A binder at this site on the DUF4286 family protein from Mesonia faced mixed chemistry: acidic side chains that are costly to strip of water lay beside exposed proline, methionine and tryptophan. The structures here were modelled, and every outcome reflects a computed assessment of the interface, not a measurement.

Target: MFIFNITVNIQEDIQEAWVDWVKHTYMPRMLSLDTFSKAVMTRVLVEEEMGGYTYSIQYTVPNKTKLESFRAKNKNPLGETPMLFKDKFVYFTTELHIIDEQ

Starting nanobody: QVQLQESGGGLVQPGGSLRLSCAASGSLLSGYIIGWYRQAPGKQRELVAAIMSTGGTLYADSVKGRFTISRDNAKNTVYLQMNSLKPEDTAVYYCTAENVERGLYYWGQGTQVTVSS

Predicted structure:
């Protein structure tokens, strides 16, 4: 079992629309693919005053072959995003191997 | 092909109210993200408000608490209620409709709002 994680920092002024788009459009679209079995969206808690807000979106993947196939086909894991978000977010991805879950 | 027609602009005194309408033809707006942008003379065009297809809203800091965007899918129309208007709200206001998944993005012709005594 693997996790495909996307960490996104967004500007403060798009927070409500961004969260709505992720919850109701982006995550359902990703789950409609054969790749992912579960999605979890979290807000990263920070104690320092940093610009914007940071979110993590974690997708569960059953095996490495499916994860590699997804990456090969999807160079931009967020896909097309609304124009109102242009230049208002940055992101990076990490791939995790689930070692244990209790 | 979607066509957007703005209406409801005009001259109003400071502190007054206007309601802008954006009516669409050629397609239903229910699947679209709708934005209101404005452009004052000599200024860059800026986002004023937006409403997501699912109801989430976004407002520029300069209009928060004074402007309200709303959607009436039965009338295929989006509204911008503008209260407590200030001279700095004077601009041409444009409606936009975006379907991100289909790569479709449309602009209206604009409506003039003038706030002046």

Numbering ran sequentially along each chain, without an antibody scheme. The nanobody's CDR2 lay along target D13 to H24, while CDR3 covered target E80 to M83. Each round made replacements in the incumbent, the best nanobody so far.

Round 1 combined G56R in CDR2 with E98I in CDR3. The glycine had grazed target D20; the glutamate had rested on target P82 and M83, hydrogen-bonding to the M83 backbone. Predicted binding was reduced, with no reliable pose. Isoleucine's side chain cannot make that bond, a possible cause.

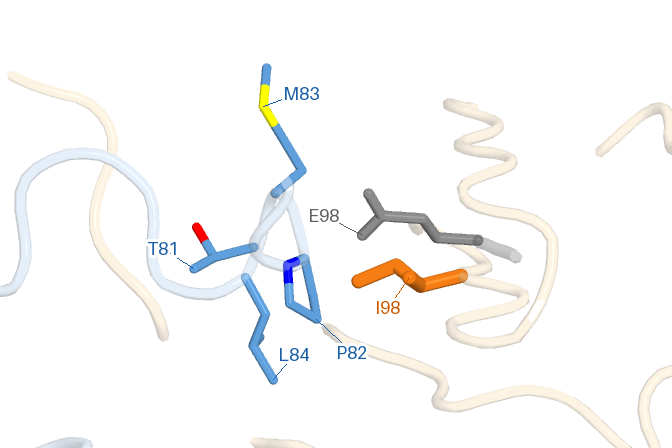
E98I near target P82 and M83, with the old side chain gray, the new one orange and target residues blue. Only one of the repeated predictions is pictured each time, with dashes for its possible hydrogen bonds; only those that persist from model to model count as bonds in the text.

Round 2 paired G56S, beside target D20, with V100I, where the CDR3 valine had touched target E80, T81 and P82. Predicted binding was essentially unchanged, and the incumbent stayed. Serine hydrogen-bonded to D20 and isoleucine kept valine's partners, without evident net benefit.

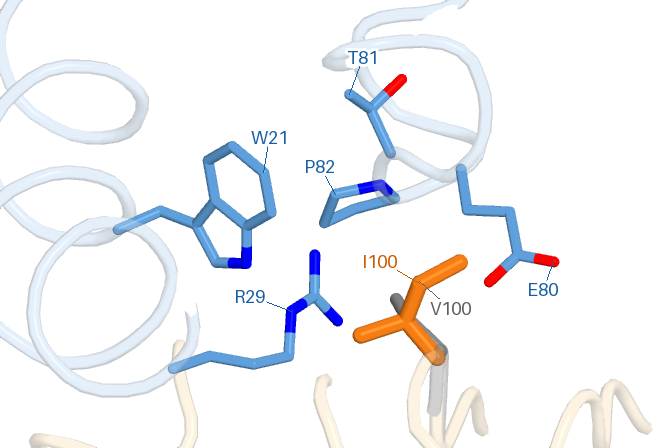
V100I beside target E80, T81 and P82.

Round 3 made T54N and L58Y in CDR2. Threonine had hydrogen-bonded to target D20 and touched H24; leucine had lain against target D13, I14 and A17. The variant ranked about level and was not kept. Its placement was too uncertain to interpret.

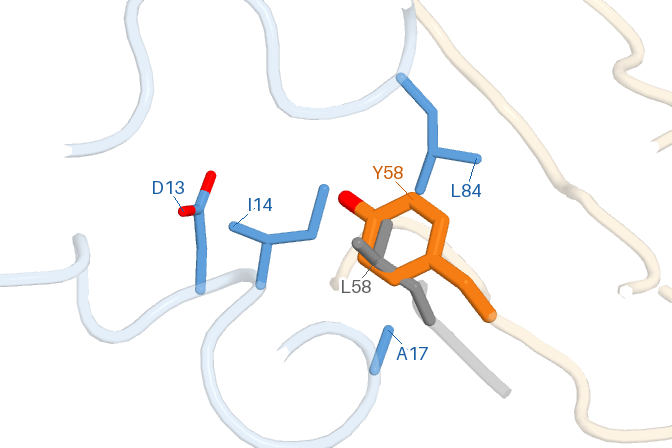
L58Y near target D13, I14 and A17.

In round 4, G56A altered the glycine by target D20, and L58R the leucine on target D13, I14 and A17. The calculation disfavored the pair. No dependable pose emerged, though a long, charged arginine may have suited the nonpolar I14 and A17 poorly.

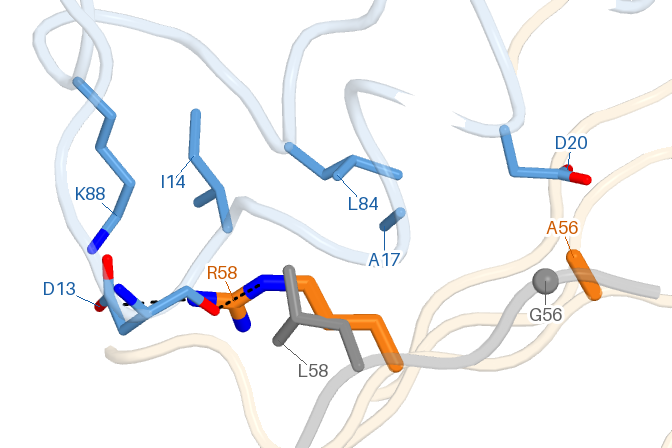
L58R and G56A with target D13, I14, A17 and D20.

Round 5 tested E98L alone, replacing the glutamate bonded to the backbone of target M83. This was a poorer predicted binder, with no settled pose. Leucine offers similar bulk but no acceptor, suggesting that the hydrogen bond mattered.

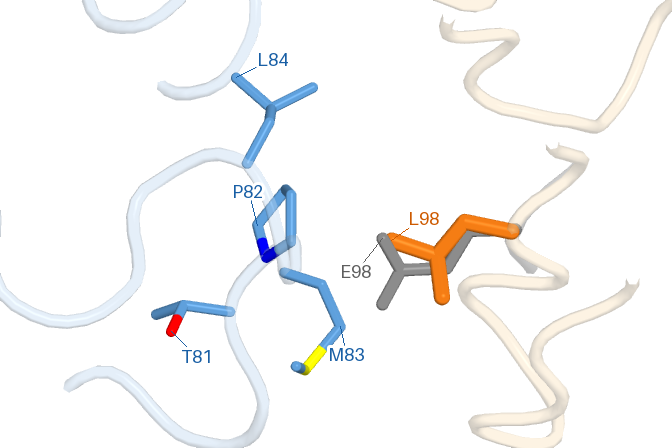
E98L laid onto the earlier pose, near target P82 and M83.

Round 6 joined L58E, at the contact with target D13, I14 and A17, to E98Y, at the contact with target P82 and M83. It ranked worse and could not be placed reliably. An acid near D13 or the loss of the binder's E98 could each have been responsible.

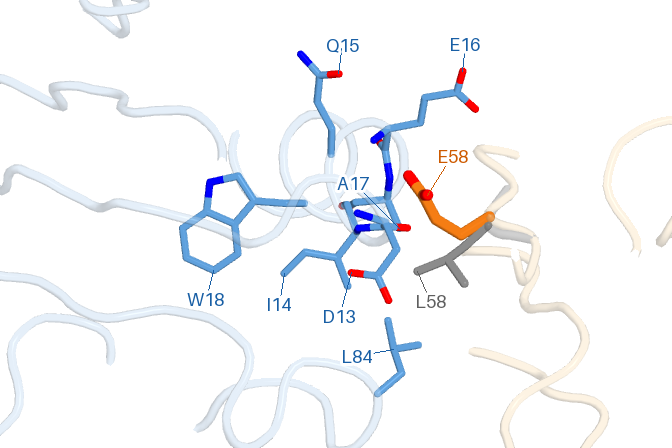
L58E laid onto the earlier pose, near target D13, I14 and A17.

Round 7 introduced I33R, where the CDR1 isoleucine had touched target P82, and T54I, where threonine had met target D20 and H24. Predicted binding was weaker and the pose unresolved. Placing charge against proline and removing the hydroxyl available to D20 were both plausible costs.

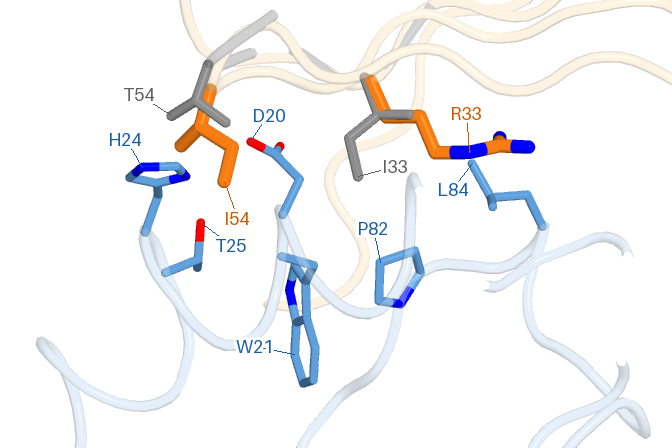
I33R and T54I laid onto the earlier pose, near target D20, H24 and P82.

Round 8 made V100F and G103R in CDR3. Valine had covered target E80, T81 and P82, while glycine had no consistent partner. Predicted binding improved, and this became the incumbent. Phenylalanine kept valine's contacts and reached target W21 and R29, arginine formed a salt bridge with target E80, and binder T57 gained a hydrogen bond to target E16. Aromatic packing, charge pairing or both probably helped.

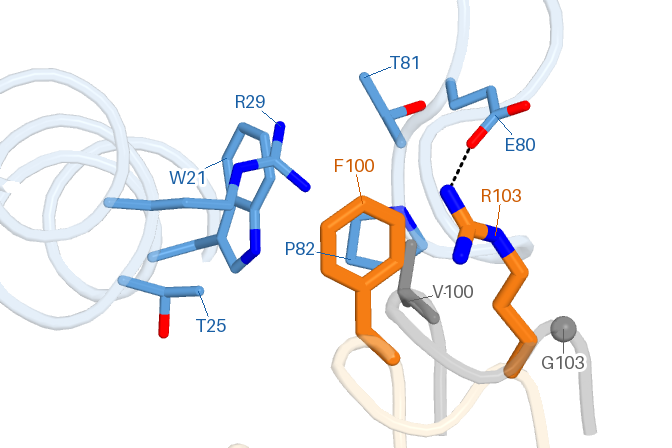
V100F and G103R with target W21, R29, E80 and P82.

Round 9 tried A50Y, at a CDR2 alanine just within reach of target L84. The variant ranked far worse, with no trustworthy pose. There was probably too little room for a ring.

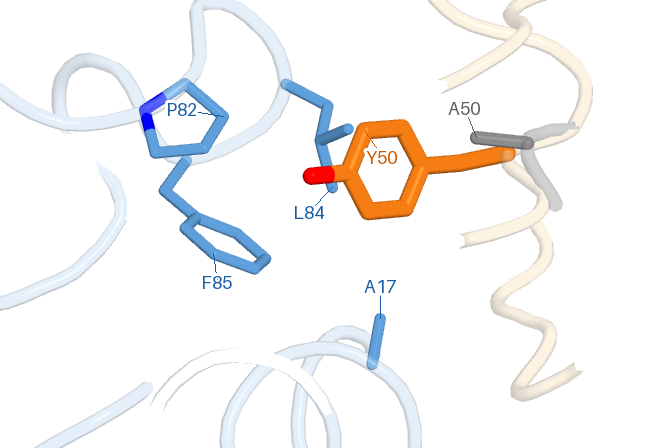
A50Y laid onto the earlier pose, near target L84 and F85.

Round 10 combined Y59H, at a CDR2 tyrosine that had brushed target D13, with E98F, at the glutamate on target P82 and M83. Predicted binding was greatly reduced. The pose was uncertain, but the result again fitted a need for the bond to the M83 backbone.

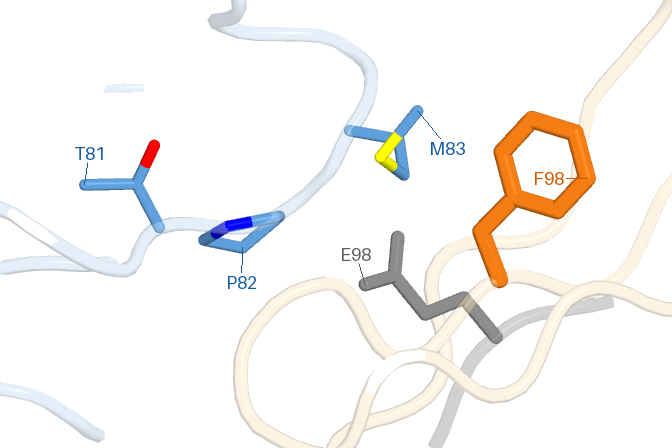
E98F laid onto the earlier pose, near target T81, P82 and M83.

Round 11 made F100D and E101D. The ring had spanned target W21, R29 and E80 to P82, and the glutamate had touched target T25. The result was a poorer predicted binder without a clear pose. Aspartate at binder position 100 likely sacrificed packing while bringing negative charge toward target E80.

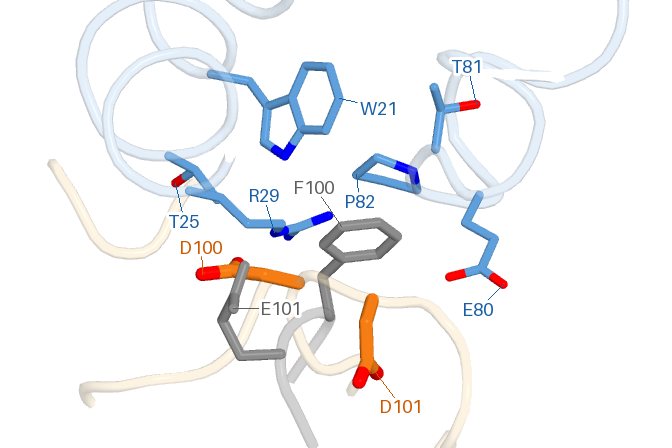
F100D and E101D near target W21, T25, R29 and E80.

Round 12 paired F100D with E98V, replacing both the ring on target W21 and the glutamate bonded to target M83. The calculation strongly disfavored this variant and left its placement unclear. The two losses may have compounded each other.

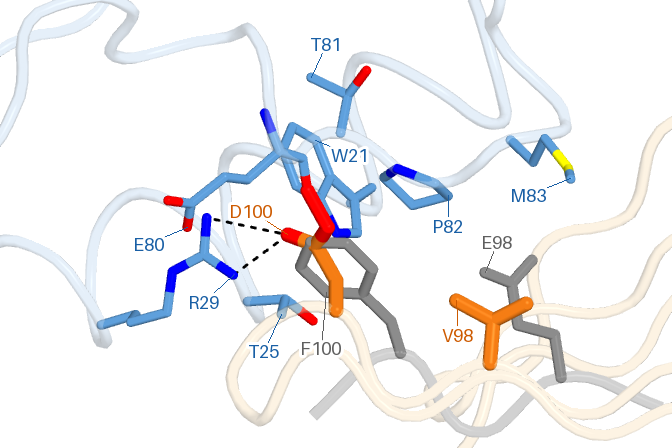
F100D and E98V near target W21, E80, P82 and M83.

Round 13 tested L58A, shortening the leucine that now touched target I14 and A17. Predicted binding was much stronger, and the replacement was carried forward. Alanine retained only I14, but binder T57 gained a backbone-to-backbone hydrogen bond with target A17, and binder A50 settled against target L84. Removing bulk apparently let CDR2 sit closer.

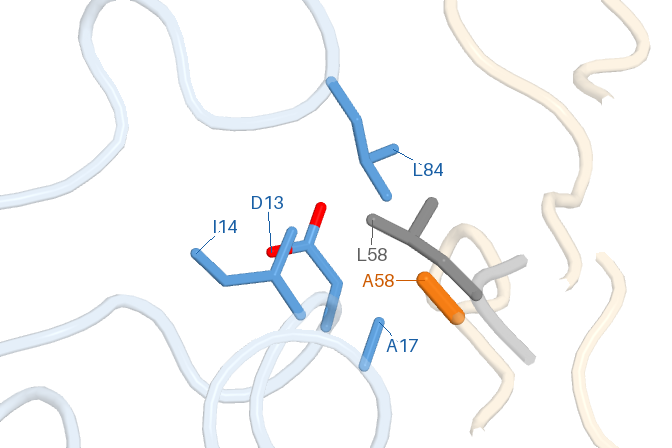
L58A beside target I14 and A17.

Round 14 made F100T and Y105D in CDR3. Phenylalanine had contacted target W21 and E80 to P82; tyrosine had leaned on target M83. The pair ranked far worse. Threonine only skimmed target T25 and R29, while aspartate remained against M83. Lost ring packing and a charge against methionine were both likely penalties.

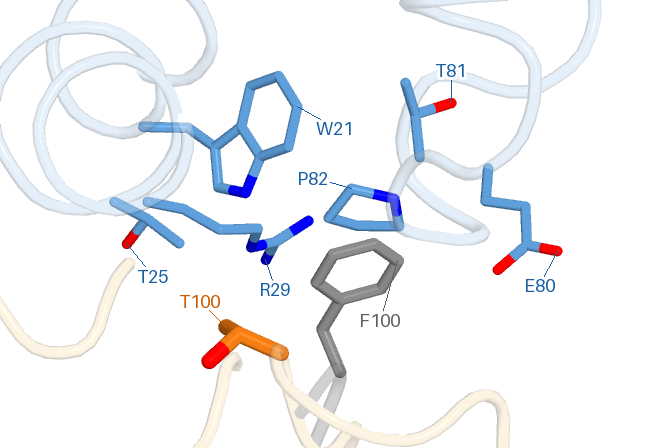
F100T near target W21, T25, R29 and P82.

Round 15 brought I33Y and T57W. Isoleucine had touched target P82, and the CDR2 threonine had hydrogen-bonded to target E16 and A17. Predicted binding was about the same, so the incumbent stood. Tyrosine added contact with target W21 and a hydrogen bond to T25; tryptophan kept the A17 backbone bond but exchanged bonding to E16 for packing. Gains and losses may have cancelled.

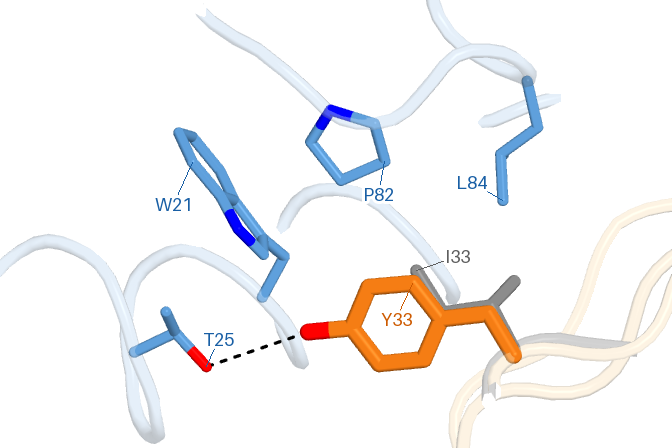
I33Y with target W21, T25 and P82.

Round 16 tested G56N, at a glycine whose backbone now hydrogen-bonded to target D20. Predicted binding was reduced. Asparagine lay against D20 without that bond. Binder T57 lost hydrogen bonds to target E16 and A17, binder A50 left target L84, and binder D61 approached the like-charged target D13. New packing by binder I33 and T54 apparently did not compensate.

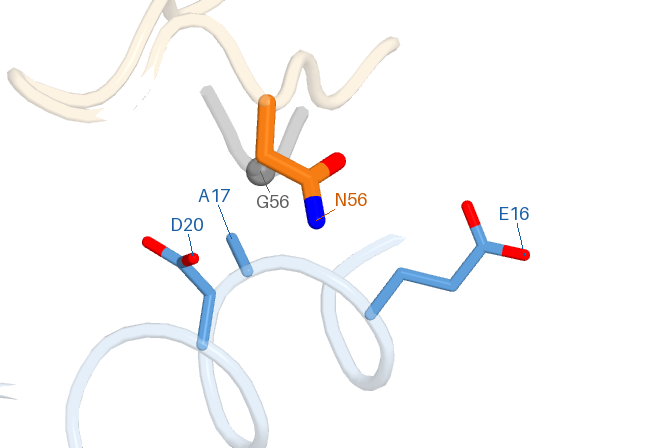
G56N beside target E16, A17 and D20.

Round 17 combined G56V, at the same glycine bonded to target D20, with Y105L, at the tyrosine on target M83. It ranked better and became the incumbent. Valine packed against target E16 and D20, and leucine kept the M83 contact. The surrounding contacts shifted just as with G56N, so those shifts alone explained neither outcome. Valine's packing, leucine's fit against methionine or both may have made the difference.

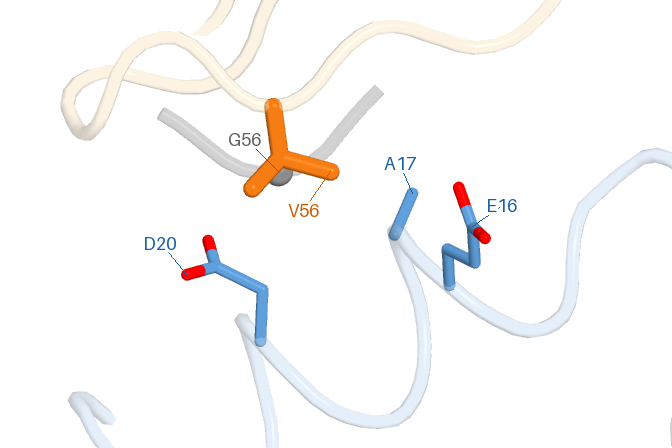
G56V beside target E16, A17 and D20.

That design was the best overall. It carried G56V, L58A, V100F, G103R and Y105L, ranked far better than the start, and had a confidently modelled interface.

Final nanobody: QVQLQESGGGLVQPGGSLRLSCAASGSLLSGYIIGWYRQAPGKQRELVAAIMSTGVTAYADSVKGRFTISRDNAKNTVYLQMNSLKPEDTAVYYCTAENFERRLLYWGQGTQVTVSS

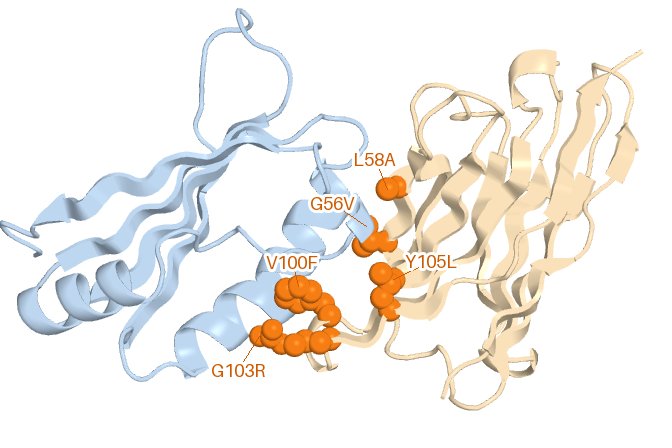
The final complex, with the target pale blue, the binder pale orange and side chains that differ from the start as orange spheres.

The predictions favored a binder that surrounded target P82, M83 and L84 with largely nonpolar side chains: I33 and L105, supported by framework Y37, L47 and W107. Within that patch they favored glutamate at binder position 98, hydrogen-bonded to the backbone of target M83; every variant lacking it ranked lower. They also preferred an aromatic ring at binder position 100, reaching target W21, together with arginine at 103 facing target E80, although those contributions were never separated.

In CDR2, the clearest preference was for a small alanine at position 58. The favored design also kept A50 small, retained T54 for its hydrogen bond to target D20, and had valine at 56, tested only alongside L105. The calculation disfavored tyrosine at binder position 50, asparagine at 56 and hydrophobic replacements at 98, as well as combinations that put small polar residues at 100 or charges at 33, 56, 58 or 105.